Editing a minibinder against a GCN5-related N-acetyltransferase

The target was a GCN5-related N-acetyltransferase from Gammaproteobacteria.

Target sequence: MEIRQATQNDLTSFFSYLNDHLSDNGDGETQLFQPMSKVESSVNAAMKSRFTAGINTEIFHQGWRRLWLAFDDNKKIVGHIDIRGHAENHTKHRVLLGMGVDRSVRRFGIGKQLINQMLEWVADEPLIEFIDLWVLSNNLAAQKLYISTGFQKCGEIKDMFKIDGKSLSYTVMSRATVIAHS

Starting binder sequence: MTKSQYEQIEEEFAAKFGDDKRPAFRRILSFDPETGEVTPNFDDDDASDEESRQALEAIYMVQEAEQ

Predicted complex (target, then binder):
Amino acid sequence: MEIRQATQNDLTSFFSYLNDHLSDNGDGETQLFQPMSKVESSVNAAMKSRFTAGINTEIFHQGWRRLWLAFDDNKKIVGHIDIRGHAENHTKHRVLLGMGVDRSVRRFGIGKQLINQMLEWVADEPLIEFIDLWVLSNNLAAQKLYISTGFQKCGEIKDMFKIDGKSLSYTVMSRATVIAHS
Amino acid sequence: MTKSQYEQIEEEFAAKFGDDKRPAFRRILSFDPETGEVTPNFDDDDASDEESRQALEAIYMVQEAEQ
Repeated sequence: MEIRQATQNDLTSFFSYLNDHLSDNGDGETQLFQPMSKVESSVNAAMKSRFTAGINTEIFHQGWRRLWLAFDDNKKIVGHIDIRGHAENHTKHRVLLGMGVDRSVRRFGIGKQLINQMLEWVADEPLIEFIDLWVLSNNLAAQKLYISTGFQKCGEIKDMFKIDGKSLSYTVMSRATVIAHS
Repeated sequence: MTKSQYEQIEEEFAAKFGDDKRPAFRRILSFDPETGEVTPNFDDDDASDEESRQALEAIYMVQEAEQ
């Protein structure tokens, strides 16, 4: 298994993987892991545009993003992690994390490996001091992963979403980088 | 953290989830009385959702206390 930063040549395969991954969101008795309705749980044109433009955008410029992909031995994408700038002005010292791991390789430590790969990249960026994320409060596996990689809970917004008849709370977690500790 | 702080968090956990959960609390959060370090232990691909919620709550109680 290999983890590496994505290039433009990876994006068609990535969107196929991401679309399949999102199809699990709230499917059957599976709990939501993204705050998307069943109907919304697919890759759309806006999402494609943000990834396509973002990974080639210079760091700290509007819309910038970096993406890492995990590949199985057959070169199939089985997981991803990305970081991006926050939407608000004056937040260059922080990044927002998103990630997913295919259900077939759950809890093999692939999530931790993806986070560690991103952390290695971030360690070389002296201006980035914090990594932030939002996670559905009922996504217990993701929260355990984030704790095991140094994230701390900052708060929870109760009933932040009402999606397909369910109320969902949203937890915010944060991690300081090496630079923020100095 | 001090031994007294660790014990206070255990008391709060037991009040919420029951005295029979104290062994689980101590397994989730090992305390070293010589260094004062609390080490979380997620040992469990097989944890139920309820066990996972209790583990997360214990860990979040420690994180909040250390702020």

All structures and binding outcomes here were computed, not measured.

Trial 1, Asp49Pro + Gln63His, was predicted to diminish binding relative to the starting design, which served as the reference. In the binder's third helix, Asp49 had rested against target Leu140, while Gln63 had touched target Gln152 and hydrogen-bonded to the backbone of Lys153. The variant could not be placed reliably on the target. Proline may have disturbed the helix, or histidine may have missed the backbone bond.

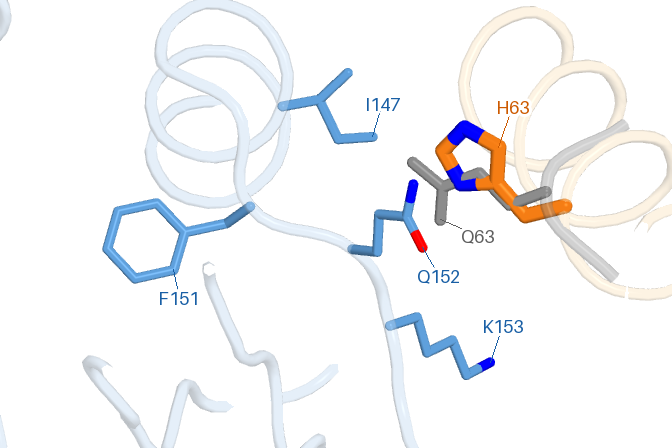
Gln63His is shown near target Phe151, Gln152 and Lys153, with the old side chain gray, the new one orange and target residues blue. Throughout, dashed lines are the polar contacts of just the one model drawn; a bond that most other predictions lack is treated as absent in the text.

With Arg53Leu + Leu56Phe in trial 2, computed binding went down sharply. Both positions in the third helix had contacted target Leu140, and Leu56 also lay against target Gln143 and Lys144. No dependable complex emerged, but an aromatic ring may have been too bulky for so central a position.

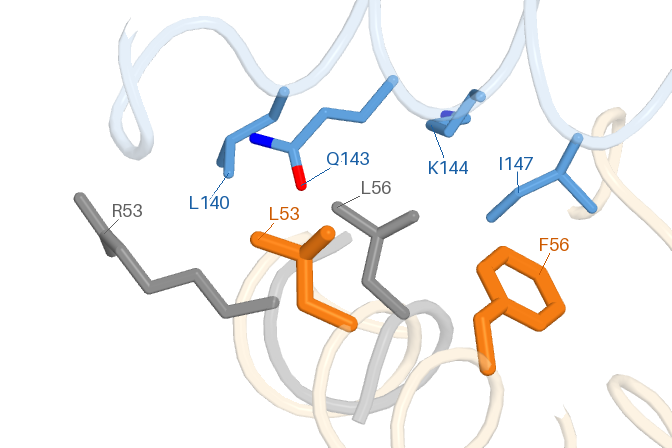
Arg53Leu + Leu56Phe is overlaid on the earlier pose beside target Leu140, Gln143, Lys144 and Ile147.

Trial 3, Asp49Ser + Arg53Met, ranked worse. Both original side chains had packed against target Leu140, whereas their replacements only grazed it. Charged residues can cover a hydrophobic neighbor with their carbon atoms, and losing that cover probably mattered.

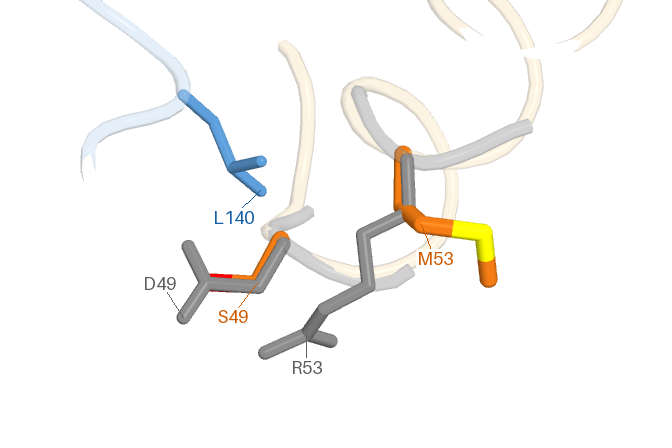
Asp49Ser + Arg53Met is shown with target Leu140.

For Asp45Glu + Ile59Leu in trial 4, the predicted effect was negative. Binder Asp45, in a loop, had only brushed target Arg107, while Ile59, in the third helix, had packed against target Ile147. Both edits were conservative, yet the binding geometry became uncertain, and the contacts offered no clear explanation.

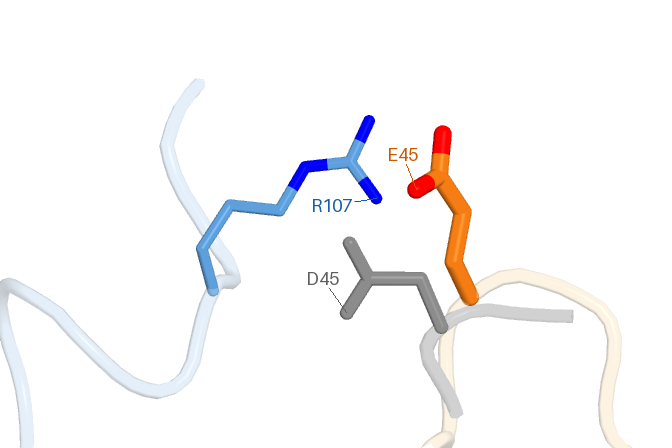
Asp45Glu is shown with target Arg107.

Trial 5, Asp45Glu + Leu56Ala, gave much weaker predicted binding and no reliable pose. Alanine lacks the reach with which binder Leu56 had met target Leu140, Gln143 and Lys144. Because Asp45Glu had also appeared in the milder loss of trial 4, the shortened side chain at 56 was the likelier cause of the steep drop.

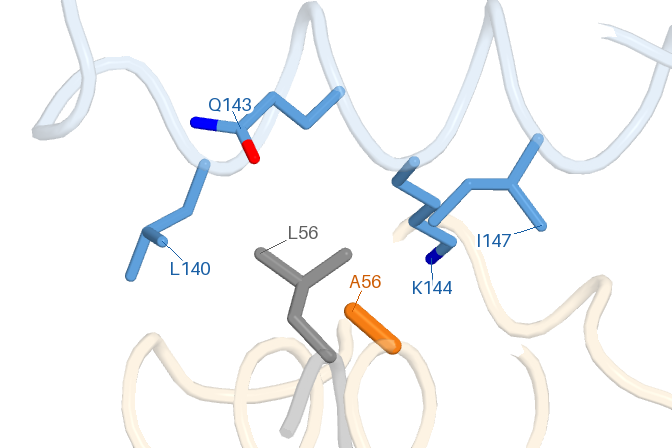
Leu56Ala is shown among target Leu140, Gln143, Lys144 and Ile147.

In trial 6, Phe42Met + Gln63Ser, computed binding went down. The binder's loop residue Phe42 had touched target Lys144 and Ile147, but methionine kept only Lys144. Ser63, probably too short, held neither of glutamine's contacts with target Gln152 and Lys153. Binder Tyr60 also lost touch with target Met173, so the interface thinned in several places.

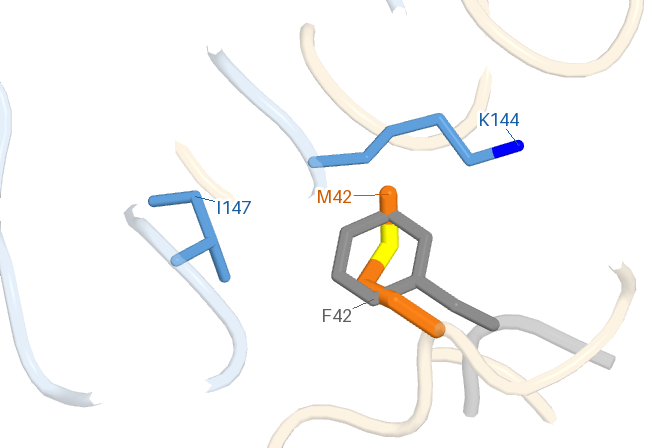
Phe42Met is shown with target Lys144 and Ile147.

Trial 7, Asp44Glu + Ala47Ile + Ser52His, ranked far worse and left the binder's placement unresolved. The two loop residues had scarcely reached target Lys144. Ser52, in the third helix, had hydrogen-bonded to that lysine while sitting against target Leu140, and a histidine ring may not have fitted the same space.

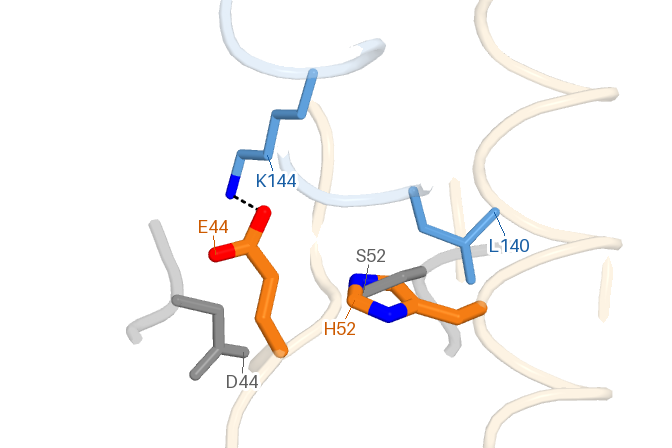
Ser52His and Asp44Glu are shown with target Leu140 and Lys144.

Arg53Lys + Leu56Ala + Tyr60Glu, in trial 8, was predicted to diminish binding greatly, again without a trustworthy complex. Binder Tyr60 had hydrogen-bonded to target Gln143 and lain against Ile147, Lys153 and Met173. Glutamate offered a charge in place of that broad ring. With Arg53 and Leu56 also replaced, the helix probably lost much of its packing surface.

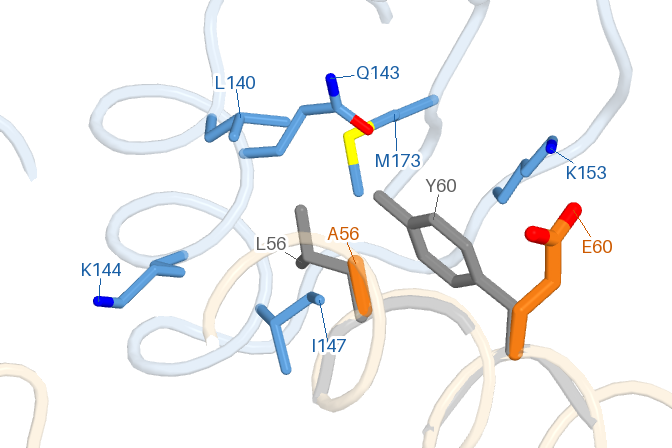
Tyr60Glu and Leu56Ala are overlaid on the earlier pose near target Leu140, Gln143, Lys144, Ile147, Lys153 and Met173.

Trial 9, Glu12Thr + Phe42Glu + Glu66Gln, was predicted to boost binding and became the reference. The binder's helical positions 12 and 66 made no lasting target contact before or after. Position 42 left target Lys144 and Ile147 for Arg106, in a basic loop that should suit an acidic side chain. The binder shifted, so that its Val38 formed a backbone hydrogen bond to target Lys112 and touched Ser148, and its Pro40 met target Lys144. These added contacts may explain the gain, although no single edit could be credited.

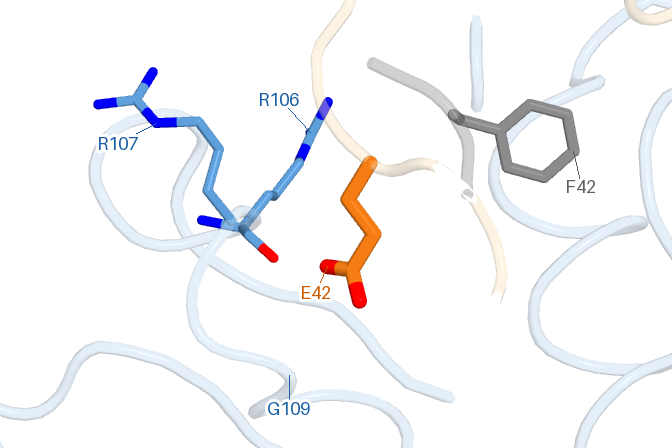
Phe42Glu is shown near target Arg106, Arg107 and Gly109, with the old binder overlaid on the new pose.

Predicted binding was much weaker in trial 10, Asn41Tyr + Asp43Glu + Ile59Met. In the binder's loop, Asn41 had made a backbone hydrogen bond to target Lys144, but tyrosine only skimmed Lys144 and Arg107. Glu43 lost aspartate's faint contact with target Arg107, while Met59 still met target Ile147. Packing also disappeared between binder Val38, Ser52 and Tyr60 and target Ser148, Lys144 and Met173, respectively, suggesting that the larger side chains unsettled the whole fit.

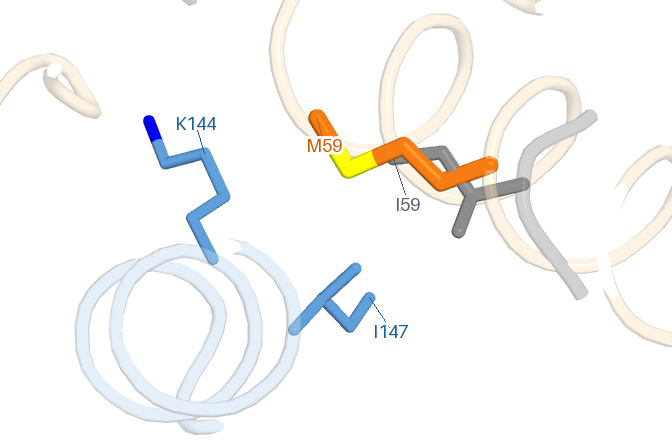
Ile59Met is shown with target Lys144 and Ile147.

The predicted effect of trial 11, Asp44Ser + Ser52Ala, was strongly negative, and no pose could be trusted. Binder Asp44 had lacked a stable target contact, whereas Ser52 had packed against target Leu140 and Lys144 and hydrogen-bonded to the latter. Together with trial 7, this suggested a need for a small hydroxyl-bearing residue at 52, though both trials also changed Asp44.

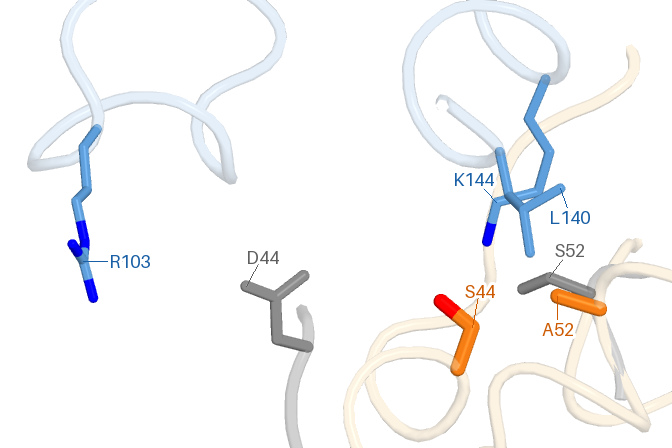
Ser52Ala and Asp44Ser are shown with target Arg103, Leu140 and Lys144.

With Ile28Val + Ile59Val in trial 12, computed binding went up, and this variant became the reference. Val28, in the binder's second helix, kept its contact with target Lys144, and Val59 stayed against target Ile147. Binder Leu29 and Leu56 now reached Ile147 as well. Trimming a carbon from each isoleucine may have let the surfaces settle closer together.

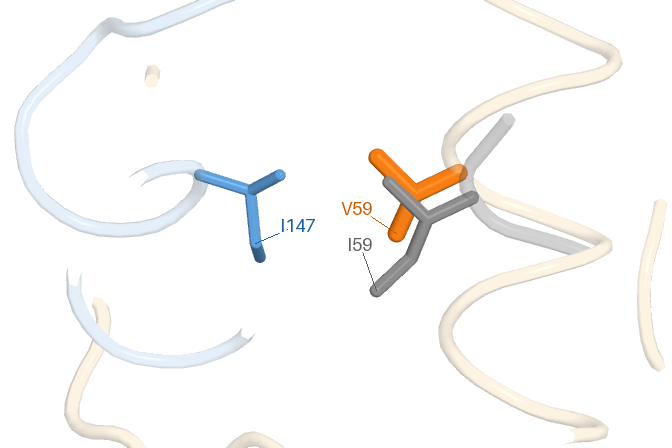
Ile59Val is shown with target Ile147.

Trial 13, Glu37Arg + Pro40Lys + Leu56Met, ranked far worse, with no dependable placement. In the binder's second strand, Glu37 had formed a salt bridge with target Lys112, and Pro40 had rested on target Lys144 and Ser148. The edits put positive charges where these lysines would be expected to repel them. Flexible methionine may also have matched the target helix less well than Leu56.

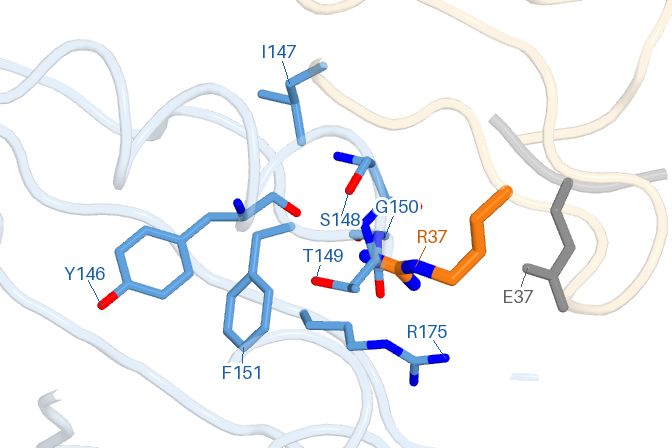
Glu37Arg is overlaid on the earlier pose near target residues Tyr146 through Phe151 and Arg175.

Ala47Leu alone, in trial 14, gave stronger predicted binding and was kept in the reference. Alanine in this binder loop had made no consistent target contact, and leucine just reached target Lys144. The gain belonged to this edit, but so light a touch did not fully explain it.

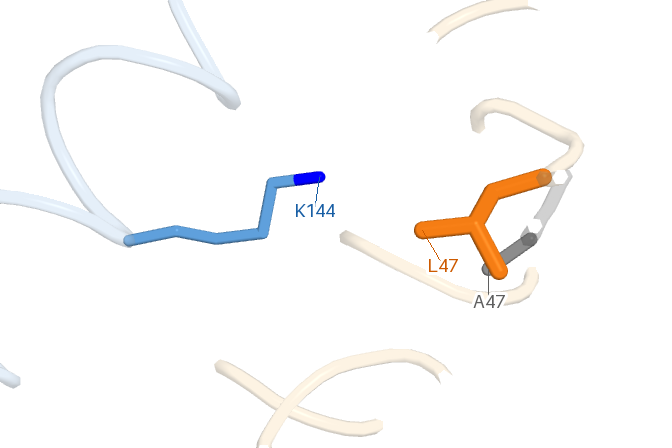
Ala47Leu is shown with target Lys144.

In trial 15, Pro40Leu + Glu51Asp + Arg53Glu, computed binding went down steeply. Binder Leu40 kept proline's contacts and added target Leu145, Glu53 packed against target Leu140 where arginine had by then only grazed it, and position 51 stayed clear of the target. However, the hydrogen bonds from the backbone of binder Asn41 to target Lys144 and from binder Gln63 to the backbone of target Phe151 were lost. The extra packing apparently did not compensate.

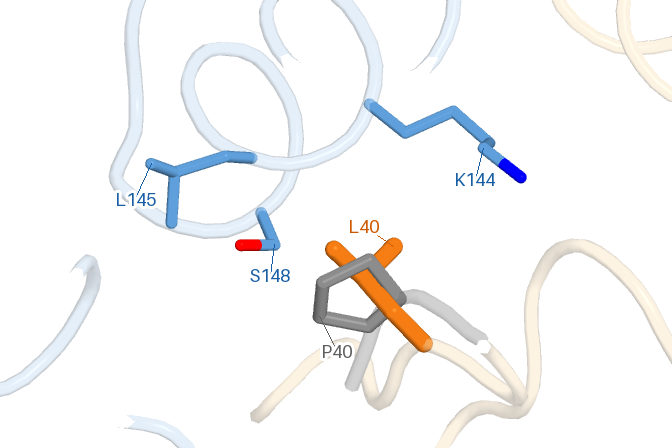
Pro40Leu is shown with target Lys144, Leu145 and Ser148.

Trial 16, Glu37Thr + Val38Arg + Asn41Tyr, was predicted to diminish binding severely. Binder Thr37 lost the salt bridge to target Lys112, and Arg38 only brushed that lysine, giving up valine's backbone bond and its contact with target Ser148. Tyr41 traded the bond to target Lys144 for packing against Leu145. Binder Pro40 also left target Lys144, Asp43 lost a salt bridge to target Arg107, and Gln63 lost its bond to target Phe151. The strand and loop seemed to work as a connected unit.

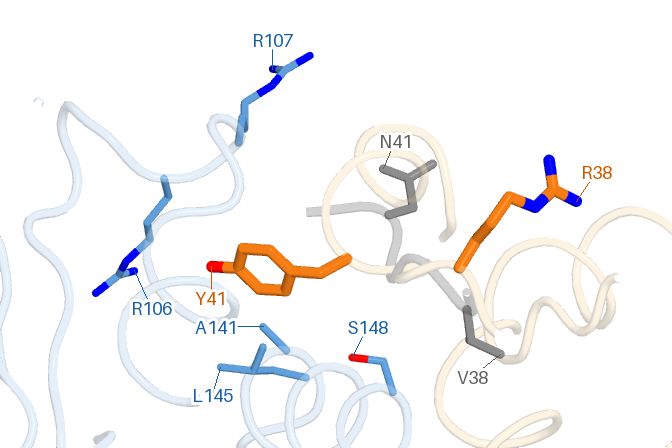
Asn41Tyr and Val38Arg are shown near target Arg106, Arg107, Ala141, Leu145 and Ser148.

The best design was the reference from trial 14, carrying Glu12Thr + Ile28Val + Phe42Glu + Ala47Leu + Ile59Val + Glu66Gln. It ranked far better than the start, and its interface was predicted with confidence.

Final binder sequence: MTKSQYEQIEETFAAKFGDDKRPAFRRVLSFDPETGEVTPNEDDDDLSDEESRQALEAVYMVQEAQQ

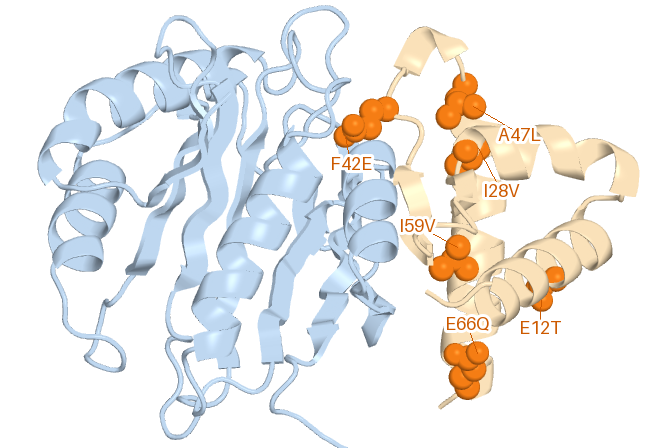
The final complex is shown with the target pale blue, the binder pale orange and the side chains that differ from the start as orange spheres.

The predictions favored a close fit along the target helix bearing Leu140, Gln143, Lys144 and Ile147. On the binder, that meant a small hydrogen-bonding serine at 52, leucine at 56, and compact valines at 28 and 59, with Leu29 and Asp49 adding cover and leucine preferred to alanine at 47. Aromatic Tyr60 spanned target Gln143, Ile147, Lys153 and Met173, while the long amide of Gln63 reached the target backbone at Phe151 and Lys153.

The target's basic patches appeared to favor acidic partners, with binder Glu37 at Lys112 and binder Glu42 and Asp43 at Arg106 and Arg107. Binder Val38, Pro40 and Asn41 added snug packing and backbone bonds. Although mostly drawn from combined edits, the predictions argued against positive charge at binder positions 37, 38 and 40, bulky rings at 41, 52 and 56, shortening Leu56 or Gln63, and adding packing at the expense of hydrogen bonds.